# Reshaping a minibinder on a phosphoglycerate mutase-like protein

The surface this binder covered was a patch of aromatic and aliphatic side chains, running across helices, loops and a strand, with arginines around its rim. It belonged to a phosphoglycerate mutase-like protein from Dikarya, and the binder had 73 residues.

Target sequence: MPSRAVPRLFLIRHGQTEWSQNGRHTGRSDIPLTAKGEEIILSHNKQIVGDDKLIKPANLTHVLVSPRQRAQKTFHLLFSSLPADCLPAYTTTEDVREWDYGAYEGLTSAQIRELNPAWDIWTDGCPDGESVQDITQRIDRVIAQVREWHREWYEEGKGDRDCMIVAHAHYLRSLVSRWVEFPIKLGTHFNIEPAGVSRVYAHAWCRVC

Starting binder: MNVFELLQQVDPKLREKLEKQLEKLTAKGSKKLSKKERKELKKILTEMRKDVPISDEEIDAMVDNIPLIEDAD

Computed backbone of the complex, before any changes:
């Protein structure tokens, strides 16, 4: 009997926006991709997505996409090389939205530090937005859901191998830190480029069979 | 492969060693890795070779790409 392959989670950061270029904190503001941001996704999608590629559409069983247009467009462009009826099913959900920057929305780090010179999002969070505890709880709930979908596939054969999240820089960096059970503040040491893809395996499998 | 993808495939004790080293970097708040810090990170990542085949070039790239300065989204 064939054993089921180790399930995966793909993490996709949305493509470049004007605000990502000028360092403005972009949470709830619905800033579109730049033309360059779209071109970068289109230039790489055929190398990443396909039946014999890293992301196999037939393997995607649960796809979560942030409601912001920059994430929605990134998802659709990523799969745009496929026929329109082959777009993976997906859920638009605020659960994978960016860190709510509250009063700091649209400000650069320099501008925020004029208001609060010692500001560090990883310890201080954002006034009128999400605290560190708020985003940790939201991320841990999403991780728990993804781990249950992975268990259903691996143990029961339900669904398919792969999940995907299309989301934002701070959110994804926080998620990768929490995924390995690190304090969320260590997310400051993880990076993902605009339109970048990261891969997460289901469990601490220390052997490659 | 980036450092995050590596961490998921290794013994939790090695993962914990990297966690502790990253916590030291966070607490210090330096904008640049010292020679000693770079050497420690390389040592930890080299130990992970027990679990995952990684080249010296990949280890160097992982160390070089650890962010120390916070970016905005």
């Amino acid at each position: 009997m064939p054993s089921r392959a180790v399930p995966r989670l793909f993490l996709i950061r949305h493509g470049q926006t004007e605000w990502s270029q000028n360092g403005r904190h972009t949470g709830r503001s619905d800033i579109p991709l730049t033309a360059k941001g779209e071109e970068i996704i289109l230039s790489h999608n055929k190398q990443i997505v396909g039946d014999d590629k890293l992301i196999k559409p037939a393997n995607l069983t649960h796809v979560l996409v942030s409601p912001r247009q920059r994430a929605q467009k990134t998802f659709h462009l990523l799969f745009s090389s496929l026929p329109a009826d082959c777009l993976p099913a997906y859920t638009t959900t605020e659960d994978v939205r960016e860190w709510d920057y509250g009063a700091y929305e649209g400000l650069t780090s320099a501008q925020i530090r004029e208001l609060n010179p010692a500001w560090d999002i990883w310890t201080d969070g954002c006034p009128d937005g999400e605290s560190v505890q708020d985003i940790t709880q939201r991320i841990d709930r999403v991780i728990a859901q993804v781990r249950e979908w992975h268990r259903e596939w691996y143990e029961e054969g339900k669904g398919d191998r792969d999940c995907m999240i299309v989301a934002h820089a701070h959110y994804l960096r926080s998620l990768v830190s929490r995924w390995v059970e690190f304090p969320i503040k260590l997310g400051t040491h993880f990076n993902i480029e605009p339109a970048g893809v990261s891969r997460v395996y289901a469990h601490a499998w220390c052997r490659v069979c | 492969m980036n450092v995050f993808e590596l961490l998921q495939q290794v013994d939790p004790k090695l993962r914990e060693k990297l966690e502790k080293q990253l916590e030291k970097l966070t607490a210090k708040g330096s904008k640049k890795l010292s020679k000693k810090e770079r050497k420690e990170l390389k040592k930890i990542l080299t130990e992970m070779r027990k679990d995952v085949p990684i080249s010296d070039e990949e280890i160097d790239a992982m160390v070089d790409n650890i962010p120390l300065i916070e970016d905005a989204d």

Every structure and every change in binding that we examined came from computation, and none from measurement.

At the outset, the binder's first helix lay against the target's Trp179, Phe190 and the strand from Arg199 to Tyr201. Its second helix crossed Phe182, Leu186 and His189, and its acidic tail reached toward Arg173. A script chose the replacements, and each mutant was built from and compared with the incumbent, the best design up to that point.

## The second helix and the tail

We began with L22I, which left the incumbent much the better binder in the prediction. The binder's Leu22 had rested on the target's Leu186 and His189, with a backbone hydrogen bond to the histidine. Isoleucine kept the packing, but the bond disappeared, as did a distant contact between the binder's Asp73 and Ala169. Branching close to the backbone may have suited this helical position poorly.

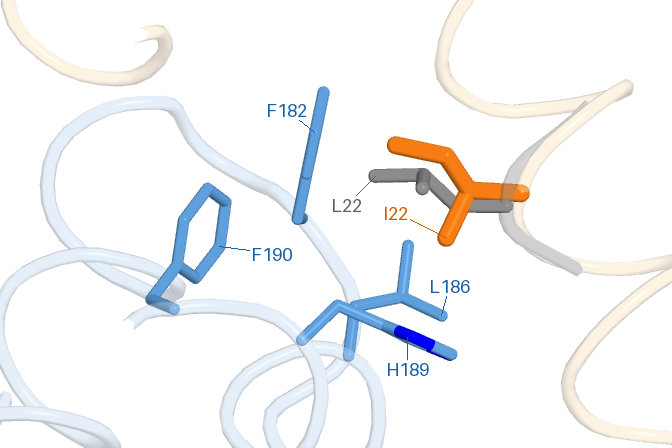
L22I near the target's Leu186 and His189, with the old side chain gray, the new one orange and target residues blue. Only one of the repeated predictions is pictured each time, with dashes for its possible hydrogen bonds; the text follows the consensus of the predictions, so the two can differ.

Against the incumbent, F4D+E70D lost heavily on predicted binding. The binder's Phe4 had nestled among the target's Val176, Trp179, Val180, Phe190 and Val200. Its Glu70 had formed a salt bridge with Arg173 and hydrogen bonds with Trp122, His170 and Thr188. The mutant could not be placed reliably. Putting a charge into an oily site and shortening a polar side chain were both plausible causes.

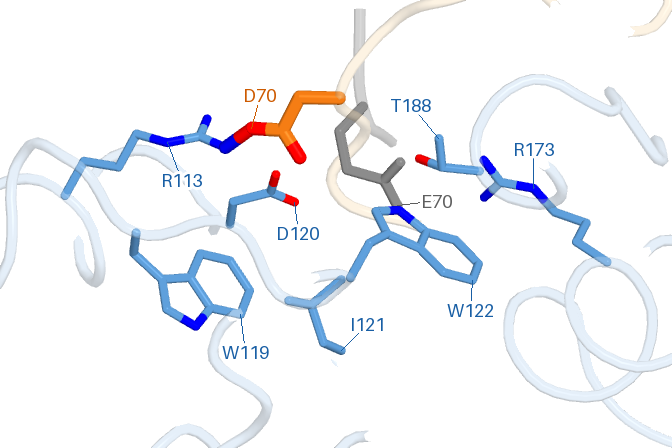
E70D with the target's Trp122, Arg173 and Thr188.

E70Y appeared to compromise binding in the model. Tyrosine gave up the glutamate's salt bridge and hydrogen bonds and only brushed the target's Thr188, while the binder's Val3 and Glu5 lost contacts too. A neutral ring seemed a poor substitute for a carboxylate beside Arg173.

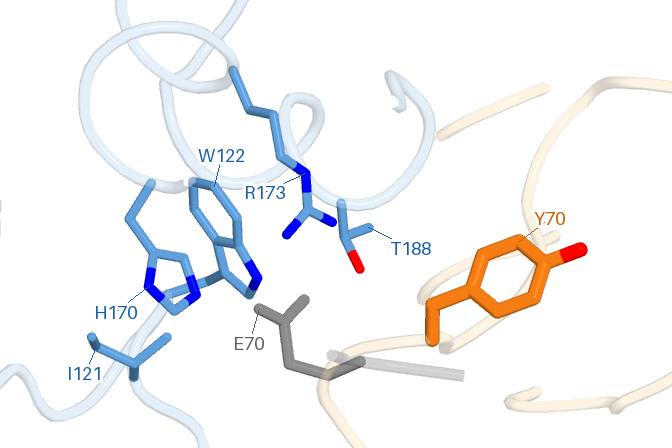
E70Y with the target's Trp122, His170, Arg173 and Thr188.

## The first helix along the strand

For E5M, the computed effect on binding was strongly unfavorable. The binder's Glu5 had lain against the target's Arg199 and hydrogen-bonded to its backbone, whereas methionine merely grazed it. The binder shifted, gaining contacts with Val197 and Phe182 but pulling Phe4 off Val176 and Val200. This suggested that the glutamate helped hold the helix in register.

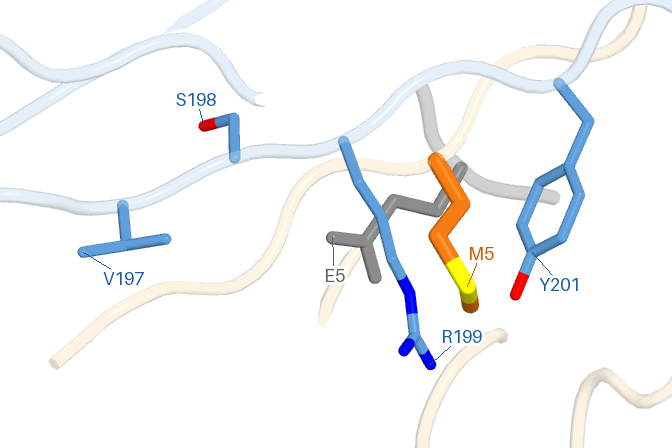
E5M beside the target's Val197, Ser198 and Arg199.

Next came E5Q, which hurt predicted binding. Glutamine has nearly the shape of glutamate, yet it also lost the backbone bond and only skimmed the target's Ser198 and Arg199. A new contact between the binder's Leu7 and Val180 did not compensate. The negative charge itself probably mattered here.

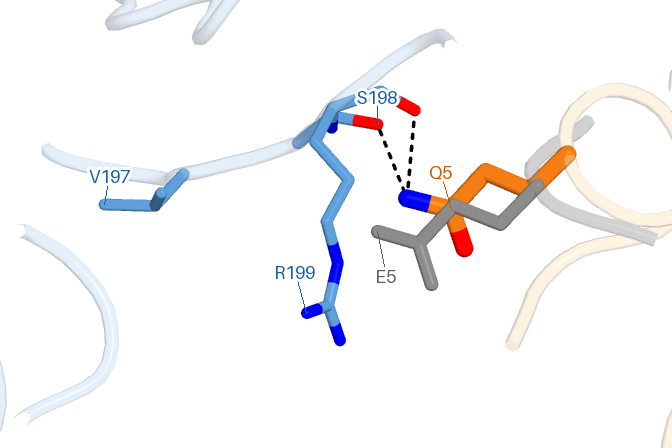
E5Q beside the target's Ser198 and Arg199.

With E5L+E23P, the incumbent was expected to remain by far the better binder. No dependable pose emerged. Leucine could not offer Glu5's side-chain hydrogen bond, and proline may have distorted the second helix where Glu23 had met the target's Leu186. The two effects could not be separated.

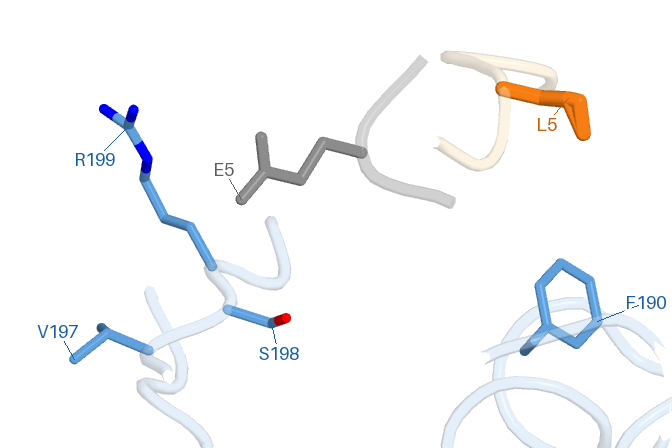
E5L near the target's Ser198 and Arg199, with the mutant laid onto the earlier design's pose.

Q8E won against the incumbent on predicted binding. The binder's Gln8 had hydrogen-bonded to the target's Trp179 and to the backbone of Arg199 and Tyr201. Glutamate traded those bonds for a salt bridge with Arg147, while lying against Trp179, Tyr201 and Ala202. Elsewhere, the binder's Asp51 gained a hydrogen bond to Trp205. The new charge pair was a likely source of the gain, and this mutant became the incumbent.

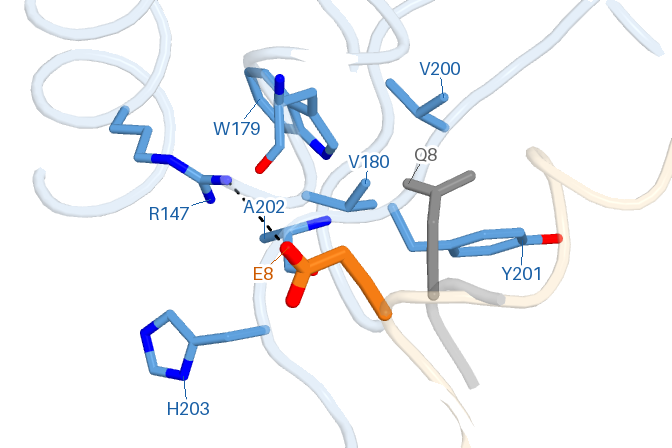
Q8E among the target's Arg147, Trp179, Tyr201 and Ala202.

In the model, E8I+P12D appeared to weaken binding severely. Isoleucine lost the salt bridge and kept only the contact with the target's Tyr201. The binder's Pro12 had rested on Trp205, but aspartate found no lasting partner. The pose moved, and the binder's Gln9 and Asp11 lost contacts as well. Either replacement could have been responsible.

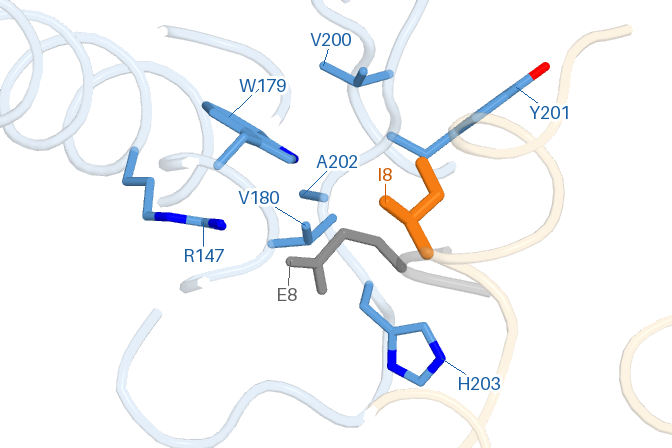
E8I among the target's Arg147, Trp179 and Tyr201.

## Back to the acidic tail

The predicted effect of E19D+E70Q was sharply unfavorable, and the mutant had no trustworthy placement. The binder's Glu19 had lain across the target's Phe182 and Pro183, which a shorter side chain might struggle to reach. Glutamine at position 70 removed the charge that had paired with Arg173. Neither change was tested alone.

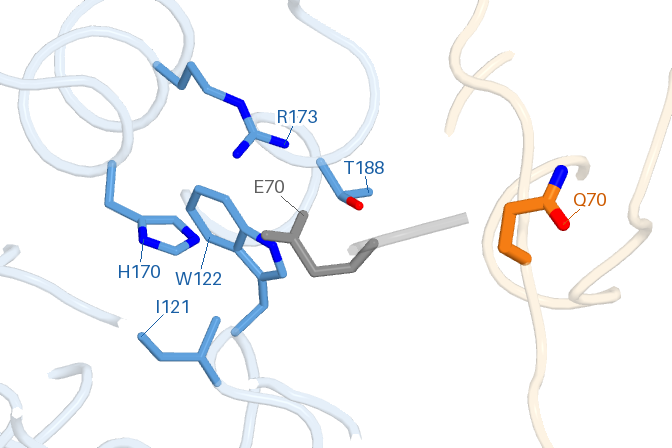
E70Q near the target's His170 and Arg173, with the mutant laid onto the earlier design's pose.

We then evaluated E70D+D73I, which greatly hurt computed binding and again left the pose uncertain. In the incumbent, Asp73 only grazed the target's Ser20, Gly23 and Arg24, so Glu70 had more contacts to lose. Aspartate may have been too short to maintain them, although the added hydrophobic end could also have contributed.

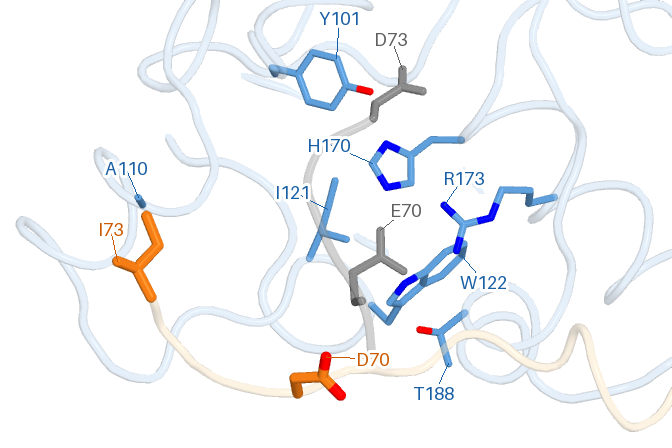
E70D+D73I with the target's Tyr101, Trp122 and Arg173, the mutant laid onto the earlier design's pose.

## The edges of the interface

V10A left the incumbent far ahead as a predicted binder. Valine and alanine alike made only glancing contact with the target's Trp205, so the local contacts did not explain the drop. The binder's Asp51 did lose its hold on that tryptophan, hinting that Val10 supported the surrounding structure.

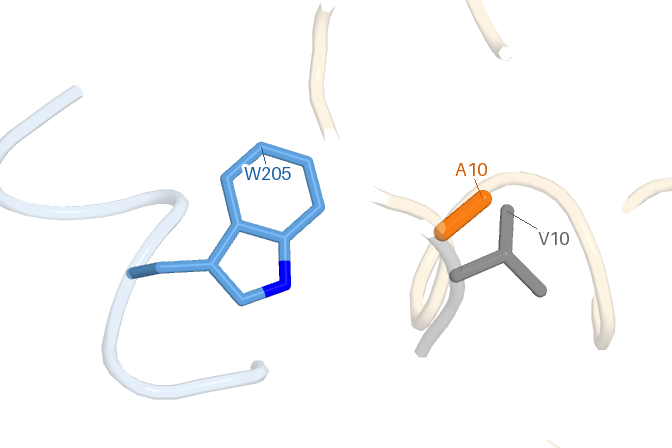
V10A beside the target's Trp205.

D71E roughly tied with the incumbent on modelled binding and was not kept. Both acids only brushed the target's Ser109, and the binder's Glu5 lost its packing against Arg199 without evident cost. This peripheral position seemed to have room for the extra methylene.

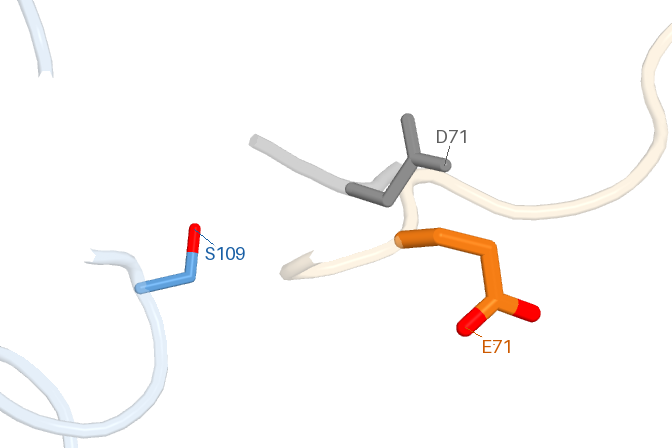
D71E beside the target's Ser109.

L25H+D51F appeared to compromise predicted binding badly. Histidine at binder position 25 made fuller contact with the target's His189 than leucine had. Phenylalanine at 51, however, lost the aspartate's hydrogen bond and packing with Trp205 and settled on nothing else. That loss was one possible cause, and disturbance of the binder's fold by either replacement was another.

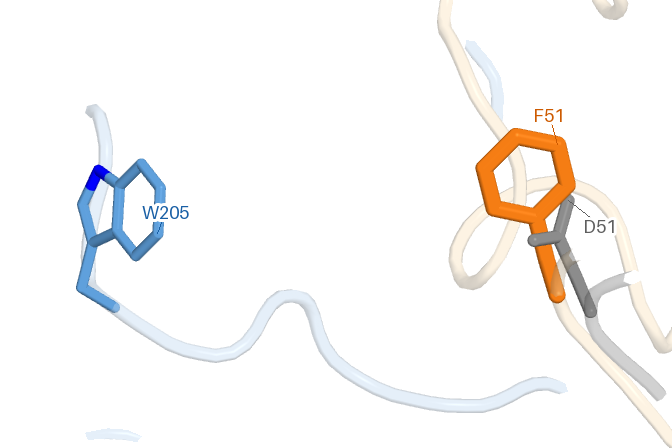
D51F with the target's Trp205.

For T26V, the expected effect on binding was very unfavorable, and no convincing pose was found. The binder's Thr26 had hydrogen-bonded to the target's His189. Valine is almost the same size but carries a methyl in place of the hydroxyl, which pointed to that bond as an important anchor.

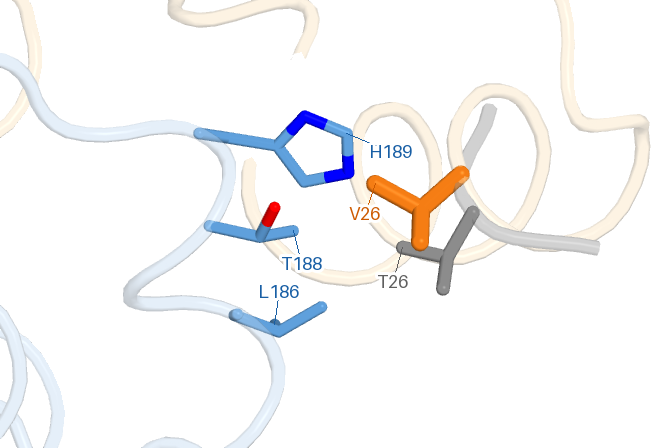
T26V near the target's His189, with the mutant laid onto the earlier design's pose.

## The first helix and its distant partners

When we evaluated E8S+L18M, it helped predicted binding. Serine surrendered the salt bridge to the target's Arg147, but sat against Val200 and Tyr201 and hydrogen-bonded to the backbone of Tyr201. Methionine lightly touched Phe182, where the binder's Leu18 had made no persistent contact. The binder's Leu7 also regained Phe190, and its Arg15 formed a salt bridge with Glu181. A small polar residue may have let the helix seat better, but the credit belonged to the pair, and both were carried forward.

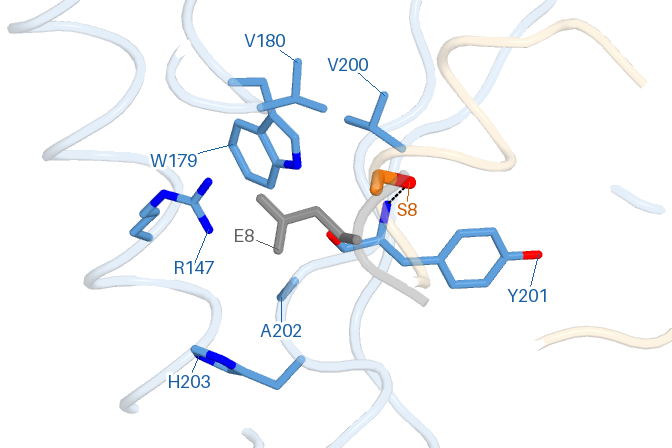
E8S among the target's Arg147, Val200 and Tyr201.

With A72G, the incumbent was about matched as a modelled binder, and it stayed in place. The binder's Ala72 had no stable partner, while glycine made a backbone hydrogen bond to the target's Ser109. At the other end, the binder's Phe4 exchanged Ile192 and Ser198 for Ser177 and Phe182. Gains and losses apparently balanced.

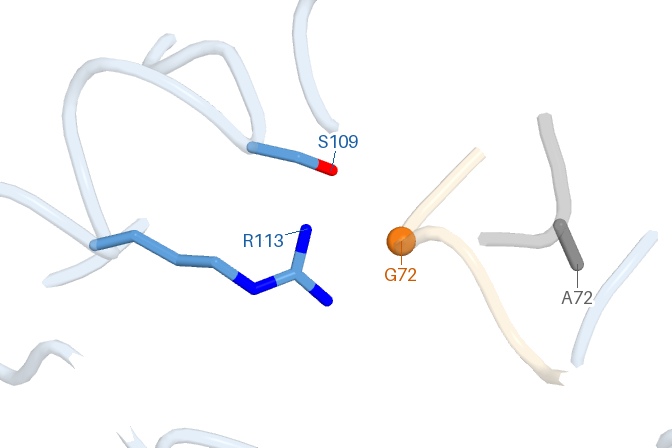
A72G near the target's Ser109 and Arg113, with the old binder laid onto the new pose.

Against the incumbent, S8R lost on predicted binding. Arginine reached the target's Trp179, Val180 and His203, but gave up serine's bond to the Tyr201 backbone and brought a positive charge close to Arg147. Repulsion was a reasonable explanation, consistent with glutamate's earlier gain at this position.

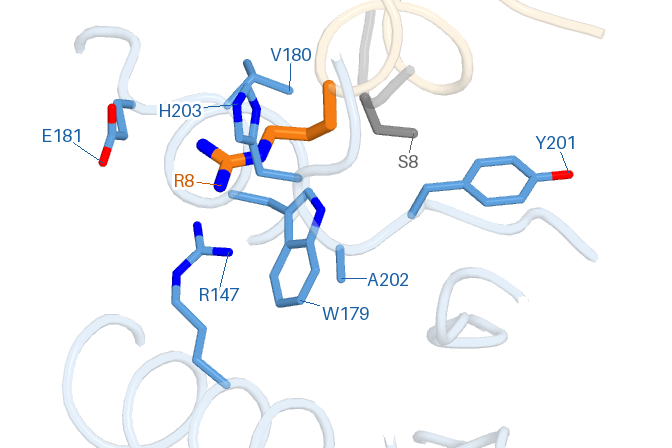
S8R among the target's Arg147, Trp179, Val180 and His203.

## What the surface asked of a binder

The best design was the E8S+L18M mutant, which differed from the start by Q8S+L18M. It was predicted to bind far better than the starting design, with a confidently modelled interface.

Final binder: MNVFELLSQVDPKLREKMEKQLEKLTAKGSKKLSKKERKELKKILTEMRKDVPISDEEIDAMVDNIPLIEDAD

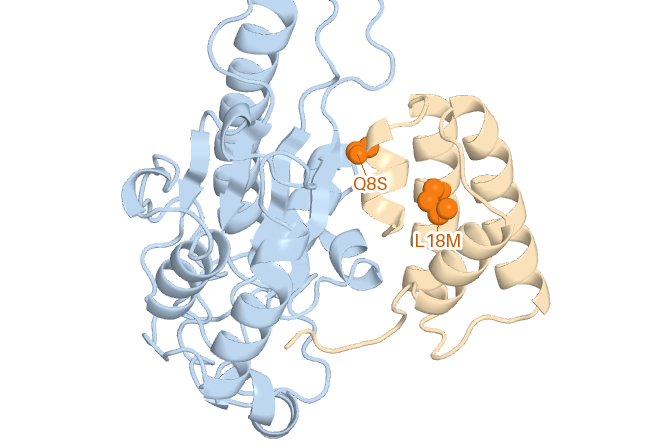
The final complex, target pale blue and binder pale orange, with the side chains that differ from the start as orange spheres.

The predictions favored a hydrophobic center held by well-placed polar groups. The binder's Val3, Phe4 and Leu7 covered the patch around the target's Phe190, while Leu22 and Pro67 gripped His189 through packing and backbone bonds. Around them, the preferred side chains were glutamate at 5 for the Arg199 backbone, threonine at 26 for His189, and glutamate at 70 for Arg173. Position 8 did well with glutamate facing Arg147, and best with serine against the strand when paired with Met18. Near the target's Trp205, the predictions favored keeping Val10 and probably Asp51, whereas positions 71 and 72 tolerated the modest changes tried.

The predictions argued against a positive charge near Arg147, against removing the carboxylate at 5 or 70, and against assuming that a similar shape was safe. Isoleucine for Leu22 and valine for Thr26 each looked conservative, and each carried a large computed cost.